Biochemist: The target is a Toprim domain-containing protein from Acidobacteriota: MKEKDGCGPGAPLHHVDPSSRSAGTVLVTEGALKAATAQRLLPDRYVVGNSGVATSHREIIETARGKALEIAFDNDSFTNPHVARALAALLRSRSADQRSFAYDHAVTILSWDRSVKGLDEALLSSRKLSSLTVAEWLNDLTTECREQVNRQLSPL

The starting minibinder is: QMPFDDDIEDLLVEAMEEVYPEMVRGGGSRDEIMKQFRSDFSIGPEKLERLFRKALEKMKRRQ

Backbone model:
């Protein structure tokens, strides 16, 4: 039986450093090298990398259960409906998990200078990271993205 | 900032040393893995390739 290619879509969630598993915050970003870089530059998180913004959501939710969750997808989550929908789906799944397992830990979206696409470049060029609440992230979306995302979050 | 300082370059090389063996176990060739690094990472391709070669050399020395 052949395993899935670790380089492409469908790869398992990349867990960077098992010794950081006790951290109170899980940070998710897209891409194994980006995650490994972020773990080294943010050593107080447990950093994981999915292979695409819509992949491995179940594993992310399970990994972050009972912990704070920081989401650091590329900055086009504010303007690209594909990315915005994927982020909203992850947030909805996290909200359901918090209810089912009876915990209430922070969920934030990391943000930085919008001219810089990825977390890797932001960290390597020492850009300031800001933490957005879900409400703040929603307020920063384009009208199109917000309309699509609101359909996914409305069942609350 | 160009060029990166030596500590940042060492950090990137270490991250590549960590990730590359896992991607090989997943069935990736060297060229496929480098292509993925370029796709997922924002730094310039010439610098990324140089750091990748350095990581490969360091991994060879540990065997």
């Amino acid at each position: 039986m052949k395993e899935k290619d670790g380089c492409g879509p469908g790869a398992p969630l990349h867990h960077v450093d098992p010794s950081s598993r006790s951290a109170g915050t899980v940070l998710v970003t897209e891409g194994a090298l980006k995650a490994a870089t972020a773990q080294r530059l943010l050593p107080d998180r447990y950093v994981v990398g999915n292979s695409g913004v819509a992949t491995s959501h179940r594993e992310i939710i399970e990994t972050a259960r009972g912990k704070a969750l920081e989401i650091a997808f590329d900055n086009d989550s504010f303007t690209n409906p594909h990315v915005a929908r994927a982020l909203a789906a992850l947030l909805r799944s996290r909200s359901a998990d918090q209810r089912s397992f009876a915990y209430d830990h922070a969920v934030t979206i990391l943000s930085w200078d919008r001219s810089v696409k990825g977390l890797d470049e932001a960290l390597l060029s020492s850009r300031k990271l800001s933490s957005l609440t879900v409400a703040e992230w929603l307020n920063d979306l384009t009208t199109e993205c917000r309309e699509q995302v609101n359909r996914q979050l409305s069942p609350l | 900032q160009m060029p990166f300082d030596d500590d940042i370059e060492d950090l990137l090389v270490e991250a590549m040393e960590e990730v590359y063996p896992e991607m090989v176990r997943g069935g990736g060739s060297r060229d496929e893995i480098m292509k993925q690094f370029r796709s997922d990472f924002s730094i310039g391709p010439e610098k990324l390739e140089r750091l990748f070669r350095k990581a490969l050399e360091k991994m060879k020395r540990r065997q």

Structural biologist: Every structure and every change in binding here is a prediction, not a measurement.

Biochemist: The first round is Leu12Tyr, in the binder's first helix. What happens?

Structural biologist: The design is less likely to bind, by the model. Leu12 rests against the target's Thr37 and Leu124, whereas the tyrosine version cannot be placed reliably. The ring may be too bulky for that space. The starting design remains the template.

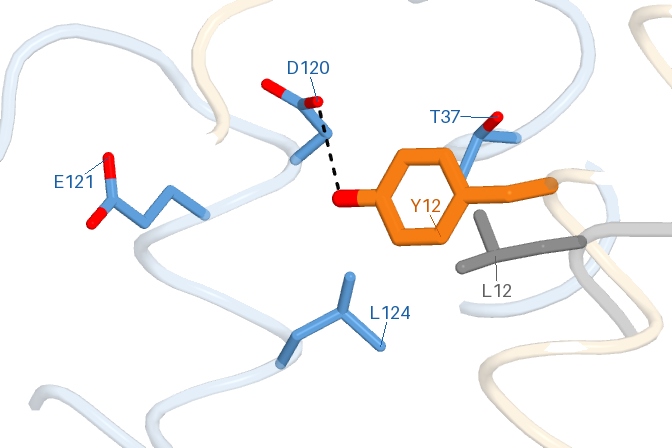
Leu12Tyr near target Thr37, Asp120, Glu121 and Leu124, with the old side chain gray, the new one orange and target residues blue. Dashes in these pictures mark polar contacts in a single prediction; the description keeps to bonds found in a majority of the models.

Biochemist: What about Gly27Lys/Gly28His, in the loop between the helices?

Structural biologist: A weaker binder is expected. Neither glycine holds a consistent contact with the target, yet the complex becomes uncertain without them. The turn may need glycine's backbone freedom, though either edit could be responsible.

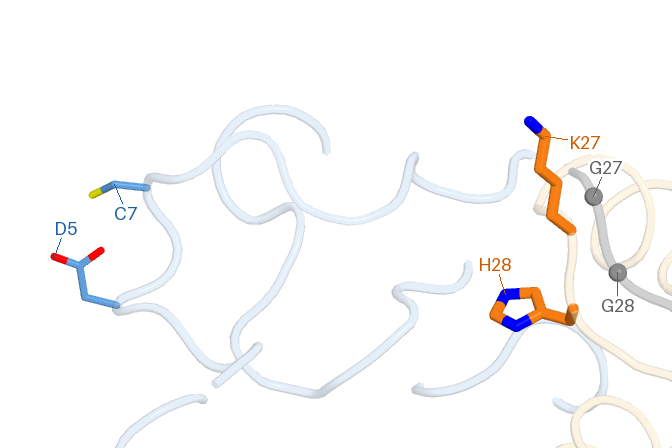
Gly27Lys/Gly28His with target Asp5 and Cys7.

Biochemist: And Ile33Met, in the second helix?

Structural biologist: By the model, binding becomes less likely. The binder's Ile33 has no regular partner on the target, and methionine yields no trustworthy complex, so contacts don't explain it. Isoleucine might support the binder's own fold.

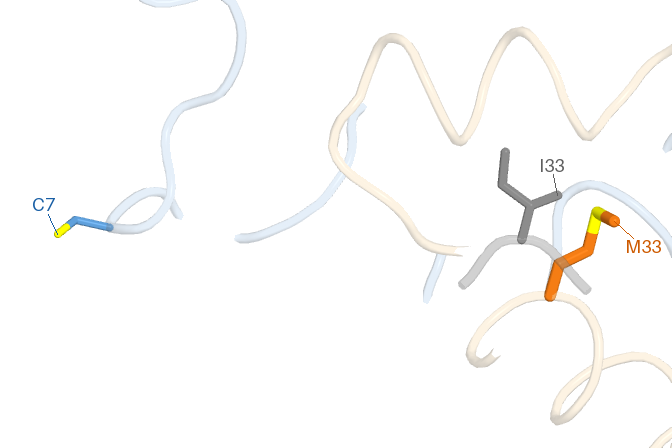
Ile33Met with target Cys7.

Biochemist: How does Asp40Ala fare?

Structural biologist: It is expected to be a weaker binder. Asp40 only brushes the target's Gly31, Lys34 and Asp120, but with alanine the model cannot settle on an arrangement. The carboxylate may matter more than those light contacts suggest.

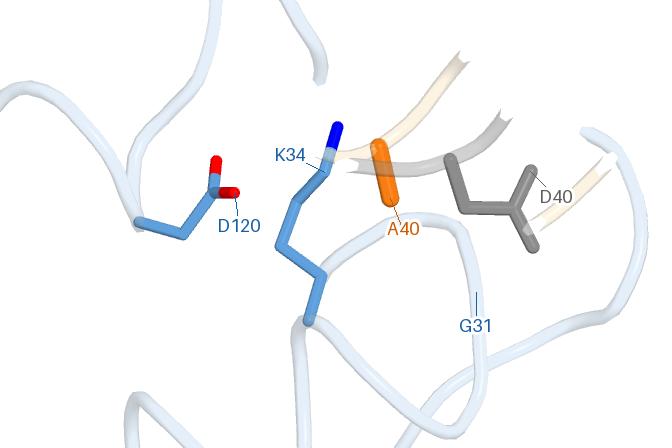
Asp40Ala with target Gly31, Lys34 and Asp120.

Biochemist: Next is Phe4Tyr, near the binder's N-terminus.

Structural biologist: The design is about as likely to bind, by the model. Phe4 lies against the target's Leu124. Tyrosine gives that up, but the binder's Ile8 meets Leu124 instead, perhaps compensating. The binder's Ala15 also loses touch with target Arg40. The template stays.

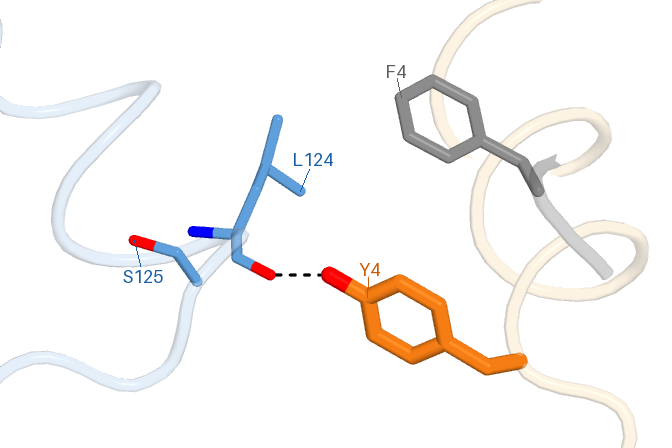
Phe4Tyr with target Leu124 and Ser125, the old binder overlaid on the new pose.

Biochemist: What does Phe41Leu do, just past the second helix?

Structural biologist: It gives what is expected to be a stronger binder, and becomes the template. Phenylalanine touches the target's Leu33, Lys34, Thr37, Asp120 and Leu124; leucine keeps only Leu33 and Asp120. The binder's Asp40 now sits against target Leu33, while its Leu12 leaves Leu124. A smaller hydrophobic side chain may let this segment seat better, despite touching less.

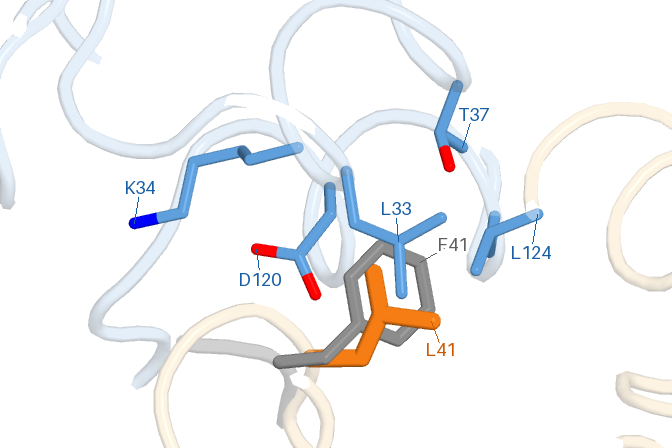
Phe41Leu with target Leu33, Lys34, Thr37, Asp120 and Leu124.

Biochemist: And Val19Ile, in the first helix?

Structural biologist: That one is less likely to bind, by the model. Valine nestles against the target's Ala32 and Leu33, and isoleucine additionally reaches His14 and Ala36. The added contacts bring no benefit, possibly because the extra carbon crowds a spot valine already fills.

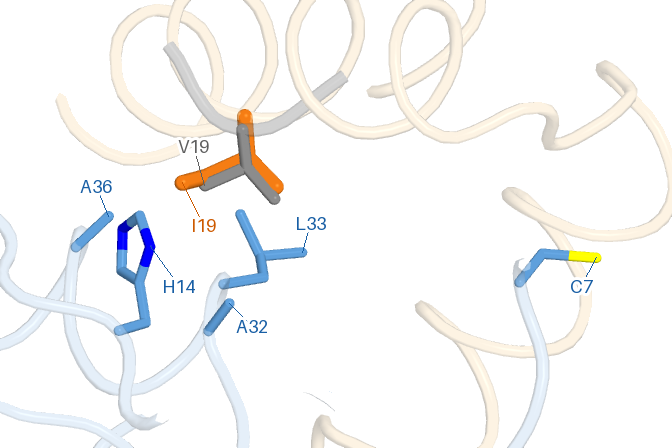
Val19Ile with target Cys7, His14, Ala32, Leu33 and Ala36.

Biochemist: What comes of Asp40Glu/Ser42Thr?

Structural biologist: A stronger binder is expected, and both edits enter the template. Asp40 lies against the target's Gly31 and Leu33 and hydrogen-bonds to the Leu33 backbone. Glutamate extends that bonding to the backbone of Ala32 and Lys34. These residues begin a target helix, where exposed amide groups suit a carboxylate. Thr42 keeps serine's backbone hydrogen bond to target Asp120 and turns a simple contact with Glu121 into a hydrogen bond. Either edit, or both, could account for the gain.

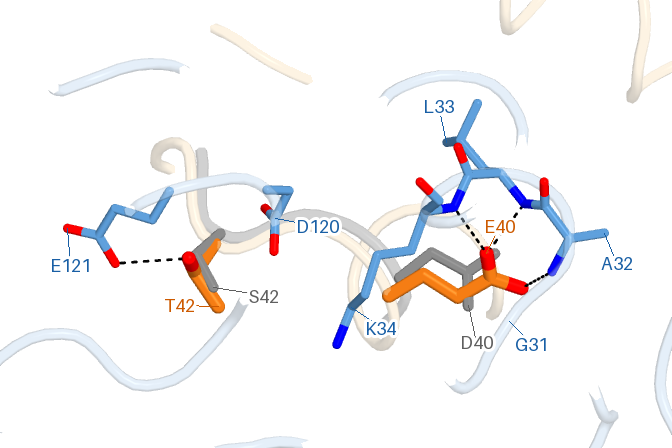
Asp40Glu/Ser42Thr with target Gly31, Ala32, Leu33, Lys34, Asp120 and Glu121.

Biochemist: How about Leu41Lys?

Structural biologist: The design is far less likely to bind, by the model. Leucine sits against the target's Leu33 and Asp120, while lysine merely grazes Lys117 and Glu121. Nearby contacts shuffle, and the binder's Thr42 loses its hydrogen bond to Glu121. Despite the acidic target residues nearby, this position seems to need a hydrophobic side chain.

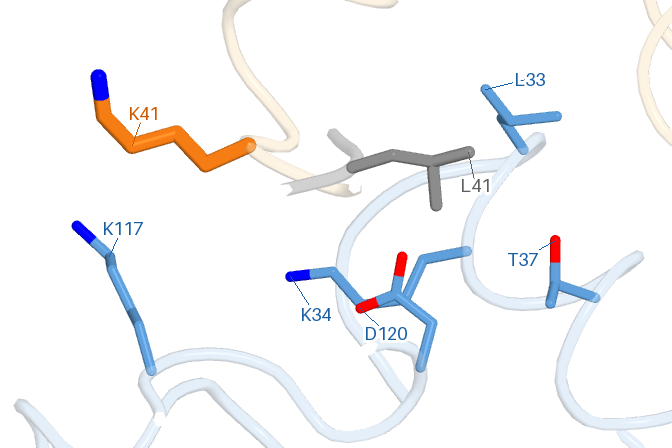
Leu41Lys with target Leu33, Lys34, Thr37, Lys117 and Asp120.

Biochemist: And Ala15Ser, midway along the first helix?

Structural biologist: It is expected to be a much weaker binder. Alanine fits against the target's Ala36 and Arg40. Serine keeps Ala36 and hydrogen-bonds to Thr37, but loses Arg40. Elsewhere, binder Glu22 gains a hydrogen bond to target His14, and binder Val19 parts from target Leu33. The new bonds may not repay the cost of burying a hydroxyl between helices.

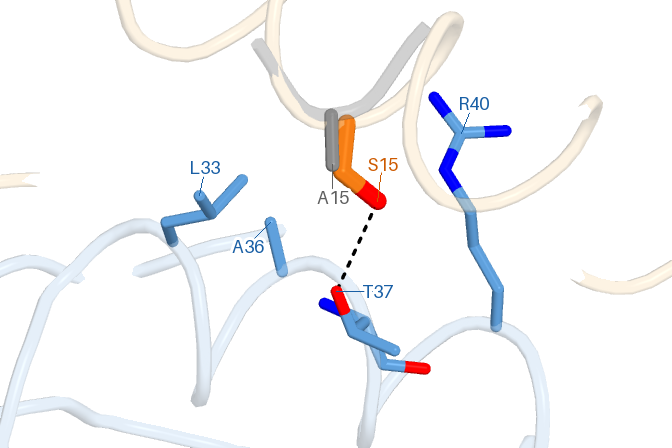
Ala15Ser with target Leu33, Ala36, Thr37 and Arg40.

Biochemist: What happens with Gly26Gln, at the end of that helix?

Structural biologist: Expected binding is essentially unchanged, so the edit is not kept. Glycine skims the target's loop from Lys4 to Cys7, and glutamine skims Gly6, Ala11 and Pro12. The binder's Val19 again leaves target Leu33, so that loss alone probably doesn't explain the previous round.

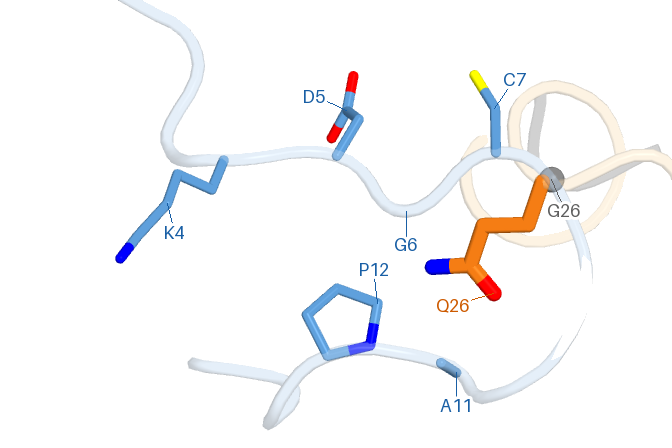
Gly26Gln with target Lys4, Asp5, Gly6, Cys7, Ala11 and Pro12.

Biochemist: Then there is Glu18Trp/Met23Ile.

Structural biologist: By the model, this design is much less likely to bind. In the template, Glu18 forms a salt bridge with the target's Arg40, and Met23 touches its Cys7. The variant has no dependable placement. Tryptophan cannot supply the negative charge, and isoleucine branches closer to the backbone than methionine, but their effects cannot be separated.

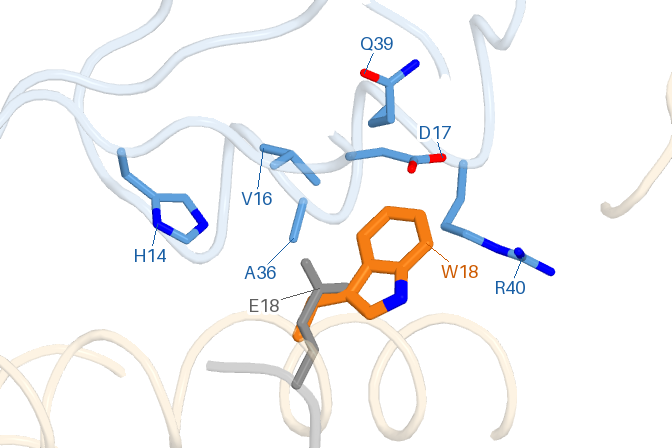
Glu18Trp with target His14, Val16, Asp17, Ala36, Gln39 and Arg40.

Biochemist: What does Leu12Ala give?

Structural biologist: A far weaker binder is expected. In the current template Leu12 again meets the target's Leu124, and with alanine the complex is unresolved. Together with the tyrosine result, this suggests a space that a methyl underfills and a ring overfills.

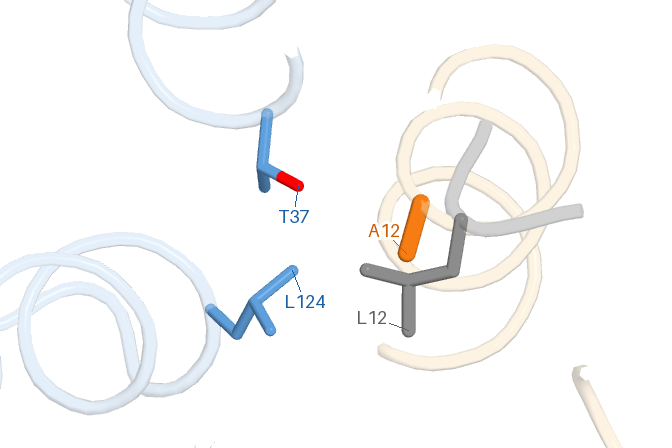
Leu12Ala with target Thr37 and Leu124.

Biochemist: And Phe37Leu, in the second helix?

Structural biologist: Binding is far less likely, by the model. Both side chains touch the target's Leu33, and the binder's Thr42 even adds a hydrogen bond to target Asp120, so the contacts don't account for the drop. The ring may cover Leu33 more fully or brace the binder's helices.

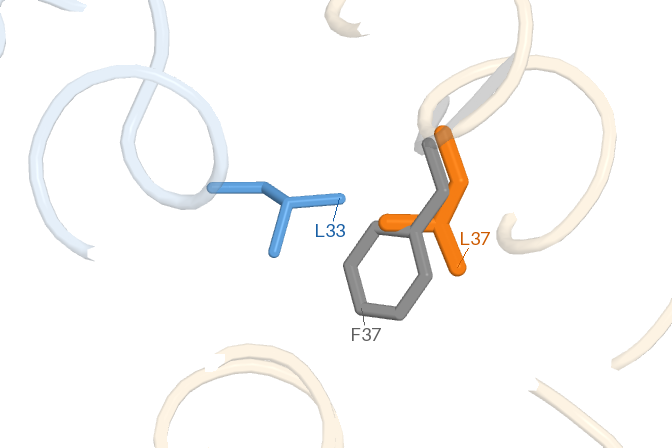
Phe37Leu with target Leu33.

Biochemist: How do Val19Ile/Gly26Gln behave together?

Structural biologist: The pair is expected to make a much weaker binder. Val19's contacts with the target's Ala32 and Leu33, and Gly26's faint ones with its loop, give way to an uncertain complex. Isoleucine is the likelier cause, since alone it hurts an earlier template while glutamine alone is neutral, though the two may compound.

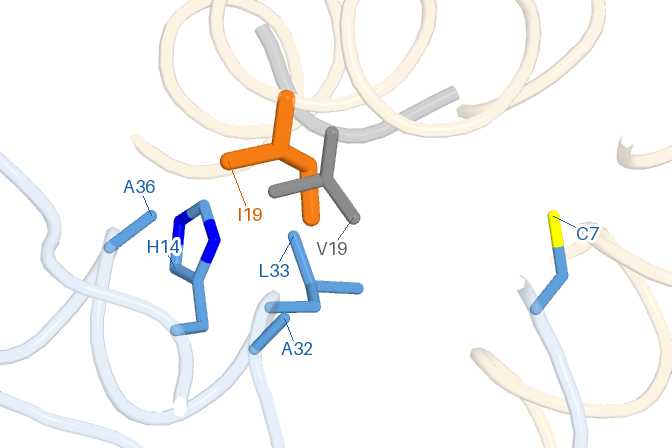
Val19Ile with target Cys7, His14, Ala32, Leu33 and Ala36.

Biochemist: What about Leu12Phe/Glu18Tyr?

Structural biologist: It is much less likely to bind, by the model. The edits replace both the leucine against the target's Leu124 and the glutamate paired with its Arg40, and no convincing complex emerges. This echoes the earlier aromatic edits at these positions without showing which matters more.

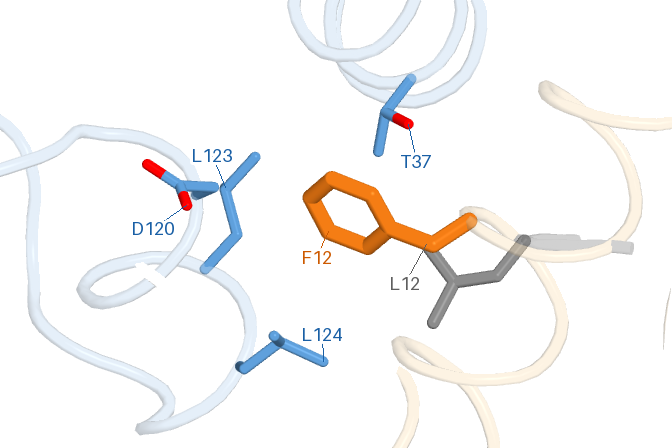
Leu12Phe with target Thr37, Asp120, Leu123 and Leu124.

Biochemist: And Gln36Pro/Phe37His?

Structural biologist: The expectation is a far weaker binder. Gln36 only grazes the target's Pro9, while Phe37 leans on its Leu33; afterwards the binder's position is unclear. Proline could disrupt the second helix, and histidine is a more polar partner for leucine. Either might be enough.

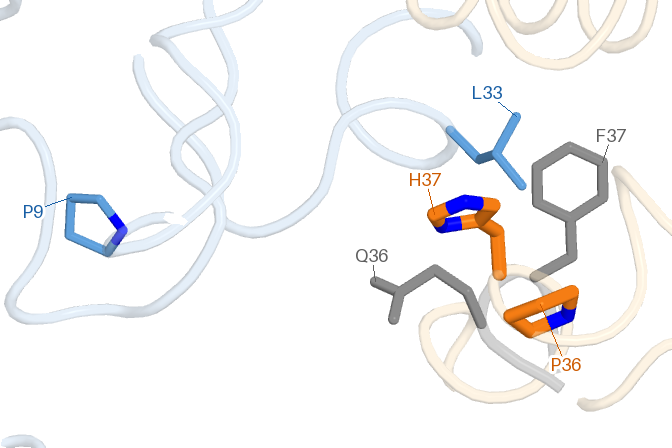
Gln36Pro/Phe37His with target Pro9 and Leu33.

Biochemist: How does Glu40Ser turn out?

Structural biologist: By the model, the design is far less likely to bind. Glutamate's hydrogen bonds to the target backbone at Ala32, Leu33 and Lys34 vanish, and serine makes only glancing contact with Leu33 and Asp120. Like the alanine round, this points to a need for a carboxylate that can reach the start of that helix.

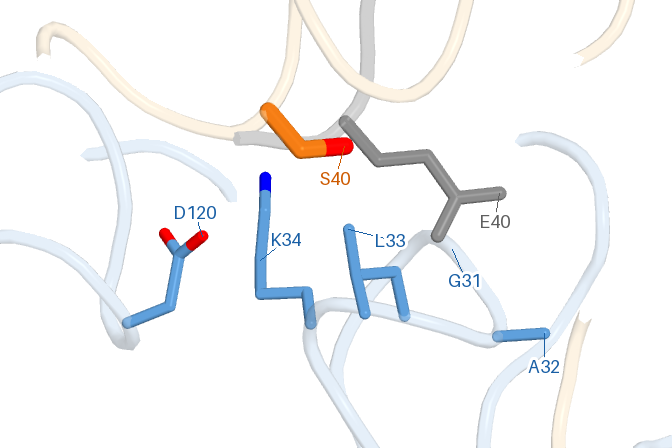
Glu40Ser with target Gly31, Ala32, Leu33, Lys34 and Asp120.

Biochemist: What does Met23Phe do, late in the first helix?

Structural biologist: It is expected to be a much stronger binder, and becomes the template. Methionine touches only the target's Cys7, whereas phenylalanine spans Cys7, Gly8 and Ala32. The binder's Thr42 also settles against target Glu121. A flat, rigid ring plausibly suits these small residues, bridging the target's loop and the start of its helix.

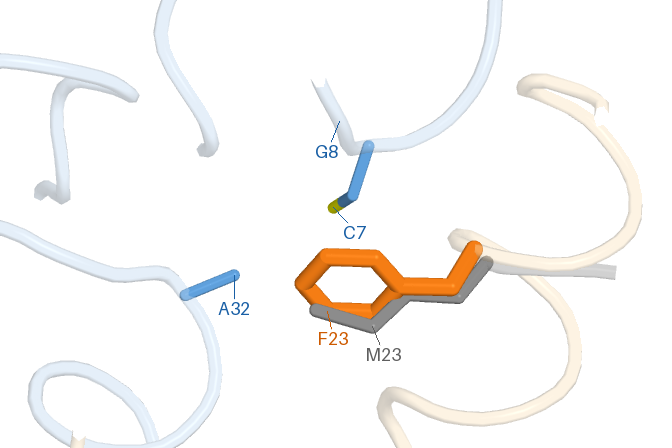
Met23Phe with target Cys7, Gly8 and Ala32.

Biochemist: Which design is best overall?

Structural biologist: That one, carrying Met23Phe/Asp40Glu/Phe41Leu/Ser42Thr. By the model, it is far more likely to bind than the start, and its interface is predicted with confidence. Its sequence is: QMPFDDDIEDLLVEAMEEVYPEFVRGGGSRDEIMKQFRSELTIGPEKLERLFRKALEKMKRRQ

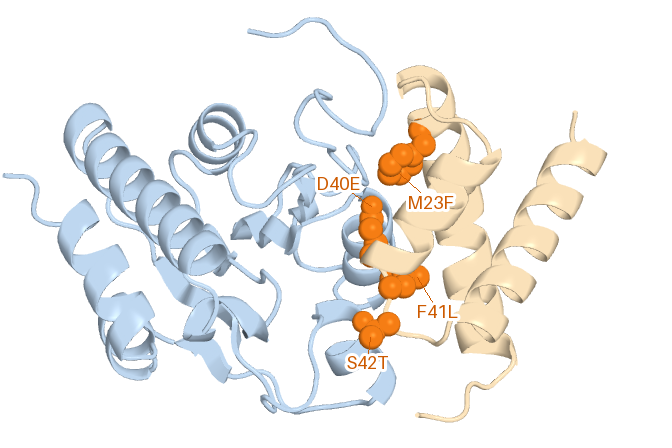
The whole final complex, with the target pale blue, the binder pale orange and side chains that differ from the start as orange spheres.

Biochemist: So what does this target want from a binder?

Structural biologist: The predictions favor closely sized hydrophobic side chains around the target helix running from Ala32 to Leu41. On the binder, that means leucine at 12 against target Thr37 and Leu124, alanine at 15 against Ala36 and Arg40, and valine at 19 against Ala32 and Leu33. Target Leu33 is central, also meeting binder Met16, Phe37 and Leu41. Phenylalanine at binder position 23 extends the interface onto the target's Cys7 and Gly8.

Among polar contacts, they favor glutamate at binder position 40, bonding to the backbone where that helix begins, with Thr42 holding target Asp120 through its backbone. The salt bridge from binder Glu18 to target Arg40 looks worth keeping, though Glu18 is never changed alone.

On the binder, the predictions argue against a ring or alanine at 12, serine at 15, isoleucine at 19, methionine at 33, leucine at 37, short neutral side chains at 40, lysine at 41 and replacing both glycines at 27 and 28. Throughout, they favor a side chain that fits over one that simply touches more.